# Side-chain replacements in an antibody against an XRE family regulator

The target was an XRE family transcriptional regulator from Lachnospiraceae.

Target sequence: MEITHRVVDYIQKHHLSAEEIAGKTGVAGEILSGKVQRGLNASEFLAICSYLKVDPYDFYDRSSEEWRKGC

Starting antibody Fv, with each chain numbered sequentially: VH: EVQLVESGGGLVQPGGSLRLSCAASGFTSDDYGVHWVRQAPGKGLEWVASIIDDGNFIYYADSVKGRFTISADTSKNTAYLQMNSLRAEDTAVYYCARQPISLERFKFGAPYWGQGTLVTVSS VL: DIQMTQSPSSLSASVGDRVTITCRASQSVFRGLAWYQQKPGKAPKLLIYSASSLQSGVPSRFSGSRSGTDFTLTISSLQPEDFATYYCQQGFIIPYTFGQGTKVEIK

The predicted pose of the binder on its target:
């Protein structure tokens, strides 16, 4: 679930449209808007990263623990 | 022990149809992307189509959209490429490839390939 | 669409040579690049996944690196079995695209 939360946070932080992303990727919009607790699966995650042009490894950055510290 | 075997290639006239199969054995999981990649004689590799997550995500190269349909039958551990309205430029060896998909660790690259099946489109 | 420009198109080298092949993406694909080896009449074989990671069973003389949109495949000491055609392929942005290939020939 942590990866899904990071994706939702990224969408909100950058003021992206969850509806547009859902339409282009086939991922359920309620996951992207944070309205449900279901996590992304691997295929959904990769489709979103490809659409947004974000390195999937950035969501798994080992500095994620340091990222929490720096916030 | 894992193996991919393509079949269904052959000689066909322009405008004709063929259905390619990619039969998998030795795989213990459904967590794979399946890709079709073709290679025209003496030419490089060209991606054709992909099916991921049992059909939830399907993609086509622009050169084949509307003419080719990729599908999978998980009960037979087999993927298919239905090729309609074939053209001379579709002549190629068609490979299927499988790529594990894992949320925990991503690997960009397909480690499993079949040996290919030749499709010839000629008058 | 992302174009993968591979260079050189061919090269001649001797056993023991260090060989470098480059691939440039027309826009960022991050680590979404793979290197394949292909011998005549055979399927492609994965060498490097995710830009720089060595695939299981591939000799350690093969390595991959990335600097921005520039990707490099290096063979540190060429062996007789390494004479083949090499392809890069980005698998991050649809449509997936291959470089045009680099043929490595015996000198």
């Amino acid at each position: 679930m942590e990866i899904t939360h990071r994706v939702v946070d990224y969408i909100q932080k950058h003021h992206l449209s969850a509806e547009e992303i859902a339409g282009k990727t086939g991922v359920a919009g309620e996951i992207l808007s944070g309205k449900v607790q279901r996590g992304l699966n691997a295929s959904e995650f990769l489709a979103i990263c490809s659409y947004l042009k974000v390195d999937p490894y950035d969501f798994y950055d080992r500095s994620s623990e340091e990222w929490r510290k720096g916030c | 022990e894992v193996q991919l075997v393509e079949s269904g290639g052959g000689l066909v006239q322009p405008g004709g149809s063929l259905r390619l199969s990619c039969a998998a054995s030795g795989f213990t999981s459904d967590d794979y992307g399946v890709h079709w990649v073709r290679q025209a004689p003496g030419k490089g590799l060209e991606w054709v189509a992909s099916i991921i997550d049992d059909g939830n995500f399907i993609y086509y190269a622009d050169s084949v959209k509307g003419r080719f349909t990729i599908s999978a039958d998980t009960s037979k551990n087999t993927a298919y490429l239905q090729m309609n309205s074939l053209r001379a430029e579709d002549t190629a060896v068609y490979y299927c490839a499988r790529q594990p998909i894992s949320l925990e660790r991503f690997k960009f690259g397909a480690p499993y390939w079949g040996q290919g099946t030749l499709v010839t489109v000629s008058s | 669409d992302i174009q993968m420009t591979q260079s050189p198109s061919s090269l001649s080298a001797s056993v023991g040579d260090r060989v470098t092949i480059t691939c440039r993406a027309s826009q960022s694909v991050f680590r979404g690049l793979a290197w394949y080896q292909q011998k005549p009449g055979k399927a492609p074989k994965l060498l490097i996944y995710s830009a720089s990671s060595l695939q299981s069973g591939v000799p350690s003389r093969f390595s991959g690196s990335r600097s921005g949109t520039d990707f490099t495949l290096t063979i540190s000491s060429l062996q007789p079995e390494d004479f083949a055609t090499y392809y890069c392929q980005q698998g991050f942005i649809i449509p997936y695209t291959f470089g045009q290939g680099t043929k490595v020939e015996i000198k």

All structures and binding effects described here were computed, and none was measured.

## 1. Light F30Y

Light F30, in CDR-L1, lay against target K53, V54 and D55. With tyrosine there, predicted binding was essentially unchanged, and the starting design remained the reference, the best design so far.

The new ring touched target V54, D55 and P56, while heavy Y59 gained a hydrogen bond to target S43 and heavy L103 reached target L40 and N41. This loop apparently accommodated either ring.

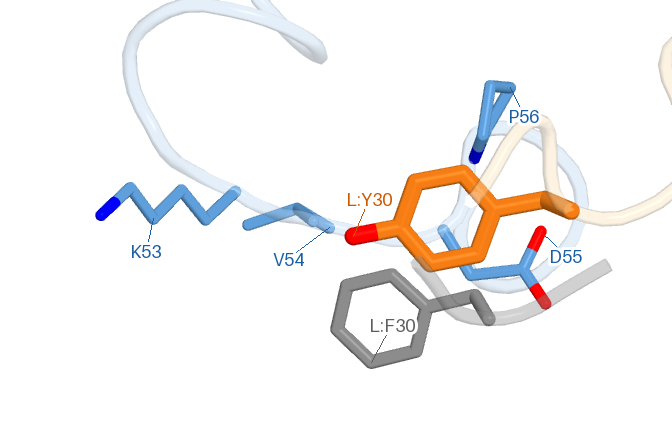
Light F30Y beside target K53, V54, D55 and P56, with the old side chain gray, the new one orange and target residues blue. In every panel, a dashed line is a polar contact in that particular model; the text counts only contacts that most of the models share.

## 2. Light R31F/F92W

Light R31 rested on target Y57. Light F92, in CDR-L3, packed against target C49, S50 and P56, and its backbone hydrogen-bonded to S50. The variant was predicted to bind far worse and was discarded.

It yielded no reliable model of the complex. Two bulky new rings may have crowded the interface, but their effects could not be separated.

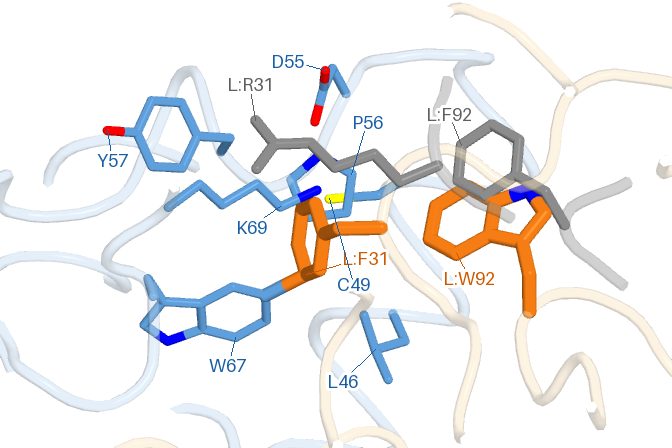
Light R31F/F92W with target L46, C49, D55, P56, Y57, W67 and K69.

## 3. Light F30D/R31I

These CDR-L1 neighbors together covered target K53 to D55 and Y57. Predicted binding fell sharply when both were replaced, so the reference stood.

The binding geometry was uncertain. Trading a ring for a carboxylate near target D55, while removing a positive charge next door, could have cost both packing and electrostatic attraction.

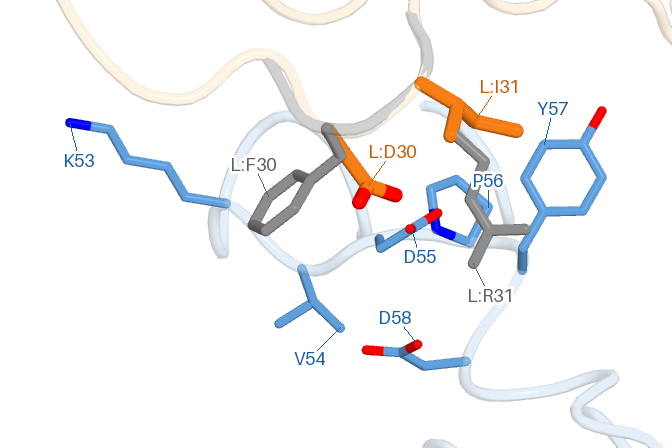
Light F30D/R31I, superimposed on the earlier design's pose, with target K53, V54, D55, P56, Y57 and D58.

## 4. Light F30H

The phenyl ring lying on target K53, V54 and D55 was exchanged for an imidazole. This variant was predicted to bind much worse and was not kept.

No dependable pose emerged. Since tyrosine had been tolerated, the site probably needed a larger, more hydrophobic ring than histidine offers.

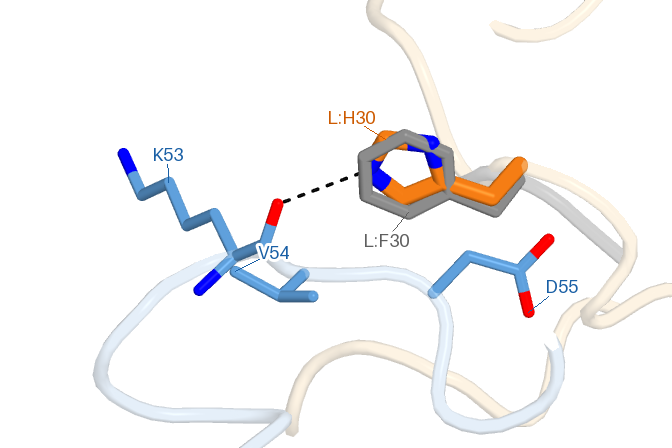
Light F30H with target K53, V54 and D55.

## 5. Heavy F106I

Heavy F106, in CDR-H3, packed against target F45, L46, P56 and Y60, with a backbone hydrogen bond to Y57. The isoleucine variant was predicted to bind better and became the reference.

I106 retained the packing on target F45 and L46, and its backbone now bonded to both Y57 and Y60. Light F92 also reached target L46. The smaller hydrophobic side chain may have let the loop settle into a better hydrogen-bonding position.

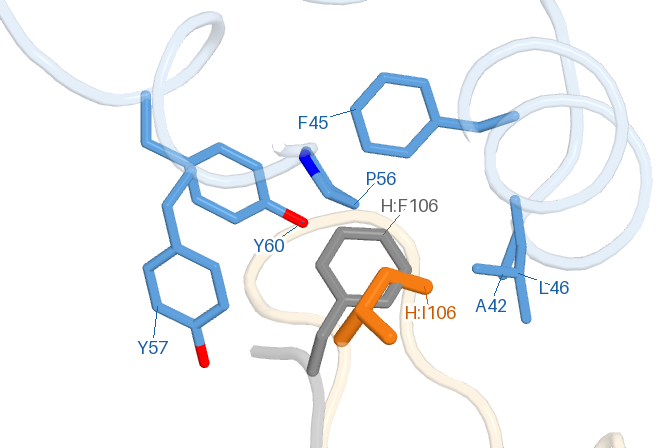
Heavy F106I among target A42, F45, L46, P56, Y57 and Y60.

## 6. Light R31L/F92H

In the new reference, light R31 touched target Y57, and light F92 contacted target L46, C49, S50 and P56. Replacing both made little difference to predicted binding, and the pair was not adopted.

L31 still lay on target Y57. H92 kept C49, P56 and the backbone bond to S50, lost L46, and hydrogen-bonded to the backbone of target V54. With heavy-chain contacts also shifting, the new polar bond may have offset lost packing.

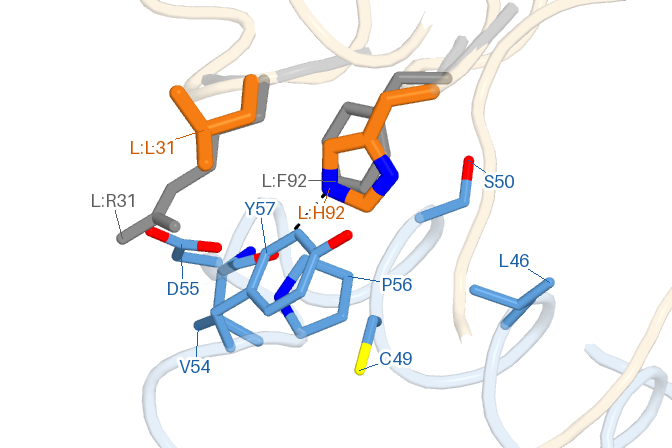
Light R31L/F92H with target L46, C49, S50, V54, D55, P56 and Y57.

## 7. Heavy R105L

Heavy R105, in CDR-H3, only grazed target Y57 and Y60. Leucine was predicted to bind about equally well, so arginine stayed.

L105 packed against both tyrosines and target W67. These added contacts brought no evident benefit, perhaps because they lay at the rim of the interface.

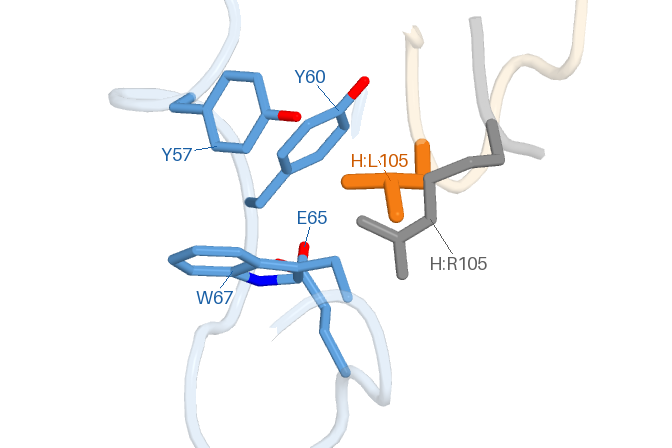
Heavy R105L near target Y57, Y60, E65 and W67.

## 8. Heavy D53S/light F92R

Heavy D53, in CDR-H2, hydrogen-bonded to target N41, while light F92 covered target L46, C49, S50 and P56. A large loss of binding was predicted, and the variant was dropped.

The complex could not be modelled with confidence. A charged arginine would plausibly fit poorly on that mostly nonpolar patch, although the heavy-chain replacement may also have contributed.

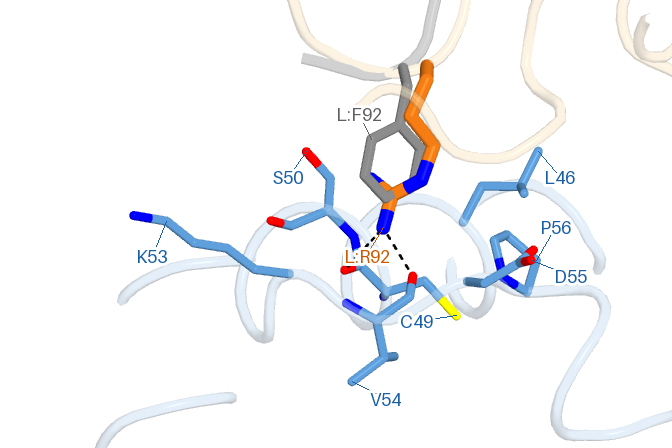
Light F92R with target L46, C49, S50, K53, V54, D55 and P56.

## 9. Heavy I101V

Heavy I101, in CDR-H3, packed against target A42. Shortening it to valine left predicted binding much as it was, and isoleucine was retained.

V101 only brushed target A42 and S43, suggesting that close packing at this spot contributed little.

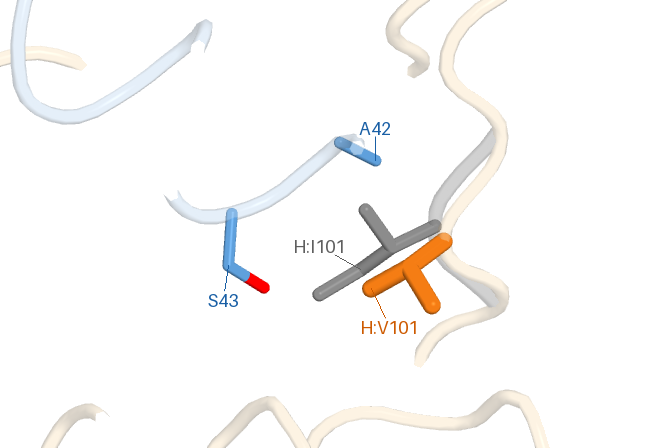
Heavy I101V beside target A42 and S43.

## 10. Heavy G33V/D53R

Heavy G33, in CDR-H1, had no consistent contact with the target, and heavy D53 supplied the hydrogen bond to target N41. The double replacement was predicted to bind better and joined F106I in the reference.

Neither new residue touched the target steadily, though heavy I52 packed on target S43, as it had at the start. The contacts did not explain the gain. An indirect effect on loop shape or charge was possible, but neither replacement could be credited alone.

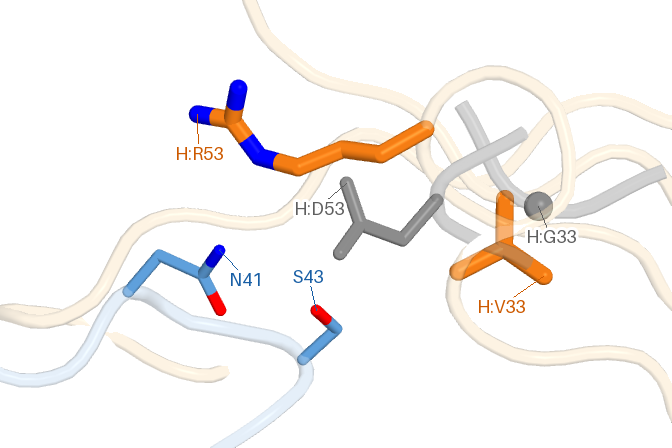
Heavy G33V/D53R with target N41 and S43.

## 11. Heavy I52S

Heavy I52, in CDR-H2, lay against target S43. Serine improved predicted binding and was carried into the reference.

S52 itself hardly touched the target. However, heavy D54 gained a hydrogen bond to target N41, heavy F57 packed on target V27 and heavy I101 reached target S43, while heavy L103 lost target A42. Removing bulk probably let the neighboring residues approach more closely.

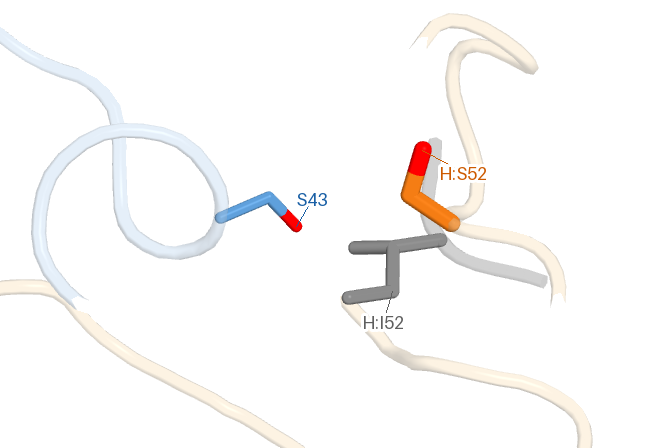
Heavy I52S beside target S43.

## 12. Heavy S102W

Heavy S102, in CDR-H3, made only glancing contact with target A42 and Y60. Tryptophan produced no appreciable change in predicted binding and was not taken forward.

The indole touched the same residues just as lightly, although heavy L103 regained target A42. The position seemed to offer room but no pocket to fill.

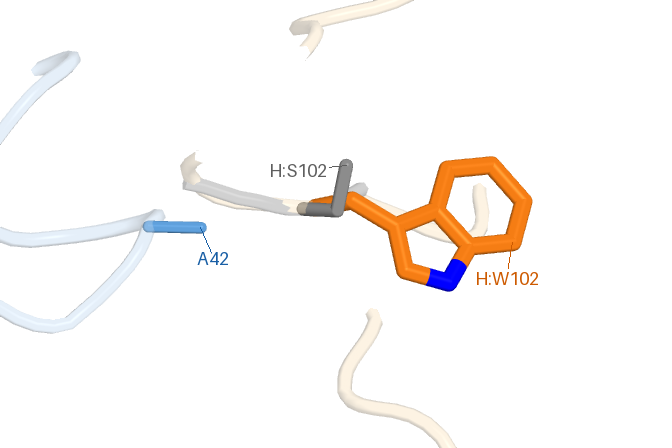
Heavy S102W near target A42.

## 13. Heavy Y59V

Heavy Y59, in CDR-H2, scarcely reached target A47. The valine variant was predicted to bind worse, so tyrosine stayed.

V59 made no lasting target contact. Heavy F57 lost target V27 and E44, and light F92 lost target L46. New contacts from heavy I106 to target L46 and light Q27 to target K53 apparently did not compensate. The tyrosine may have served mainly to brace F57.

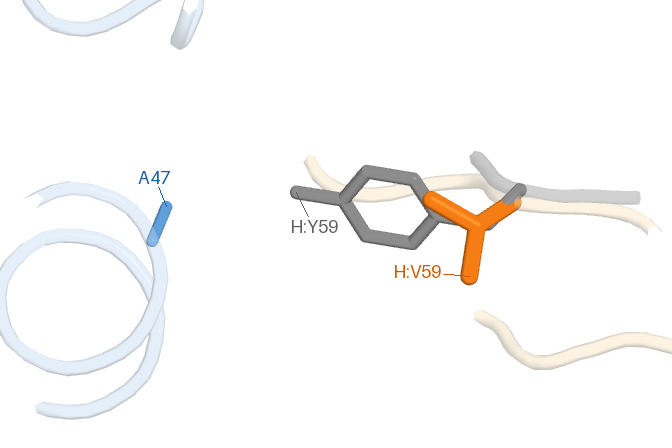
Heavy Y59V near target A47.

## 14. Heavy R105E

Heavy R105 now lightly touched only target Y60. Reversing its charge was predicted to be roughly neutral for binding, and the reference was unchanged.

E105 skimmed target Y57 and Y60. The similar results with arginine, leucine and glutamate suggested a permissive, peripheral position.

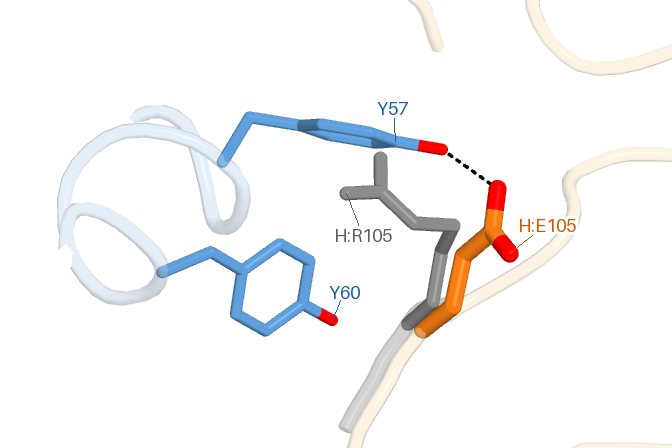
Heavy R105E with target Y57 and Y60.

## 15. Light F92I

Light F92 spanned target L46, C49, S50, K53 and P56, with its backbone bonded to S50. Predicted binding with isoleucine was comparable, and phenylalanine was kept.

I92 retained only the backbone bond and the packing on P56, and heavy D54 lost its bond to target N41. Meanwhile, heavy I101 and I106 reached target L46 and heavy L103 reached target A42, so CDR-H3 may have made up the difference.

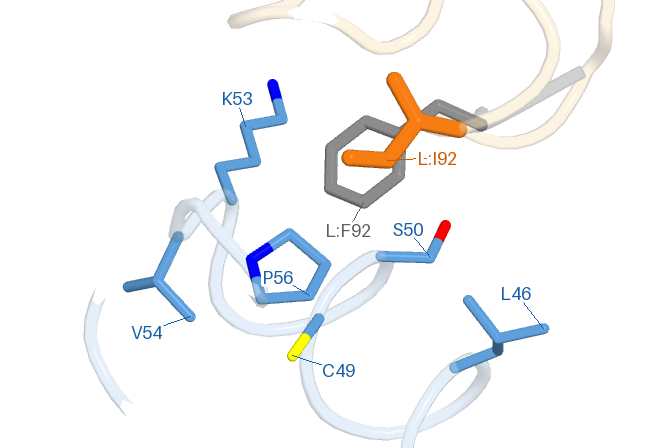
Light F92I with target L46, C49, S50, K53, V54 and P56.

## The final design and the target's preferences

The best design carried heavy G33V/I52S/D53R/F106I and the original light chain. It was predicted to bind far better than the starting antibody, with a confidently modelled interface.

Final sequence: VH: EVQLVESGGGLVQPGGSLRLSCAASGFTSDDYVVHWVRQAPGKGLEWVASISRDGNFIYYADSVKGRFTISADTSKNTAYLQMNSLRAEDTAVYYCARQPISLERIKFGAPYWGQGTLVTVSS VL: DIQMTQSPSSLSASVGDRVTITCRASQSVFRGLAWYQQKPGKAPKLLIYSASSLQSGVPSRFSGSRSGTDFTLTISSLQPEDFATYYCQQGFIIPYTFGQGTKVEIK

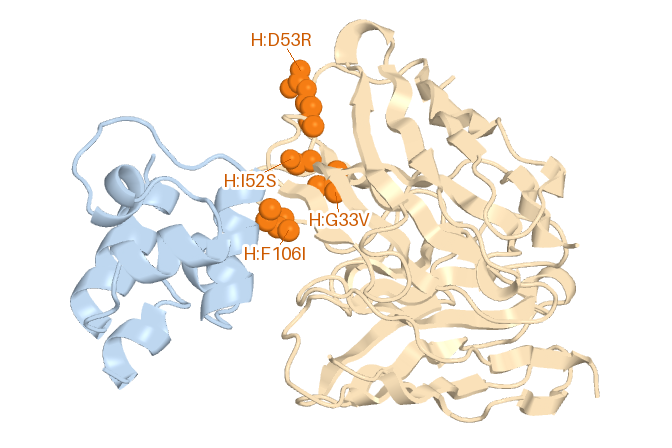
The whole final complex, with the target pale blue, the antibody pale orange and the side chains that differ from the start as orange spheres.

The predictions favored hydrophobic coverage of the target's helical surface, supported by backbone hydrogen bonds. Heavy L103 and I106 packed on target F45 and bonded through their backbones to Y60, with I106 also bonding to Y57. Heavy F108 covered target L46 and P56. At heavy 106, isoleucine was preferred to phenylalanine.

Around target N41 to A47, the models favored a small serine at heavy 52, an aspartate at heavy 54 bonding to N41, and the ring of heavy F57 with Y59 beside it. Heavy V33 and R53 helped as a pair.

The target's K53 to D55 stretch was best matched by phenylalanine or tyrosine at light 30. Light 92 bonded to target S50 through its backbone and tolerated phenylalanine, isoleucine or, alongside L31, histidine. Light R31 formed a salt bridge with target D55 in the final model, although arginine had not been indispensable earlier.

The predictions argued against light F30H and heavy Y59V individually, and against light R31F/F92W, light F30D/R31I and heavy D53S/light F92R as pairs. Added bulk at heavy 102 and altered charge at heavy 105 offered no predicted advantage.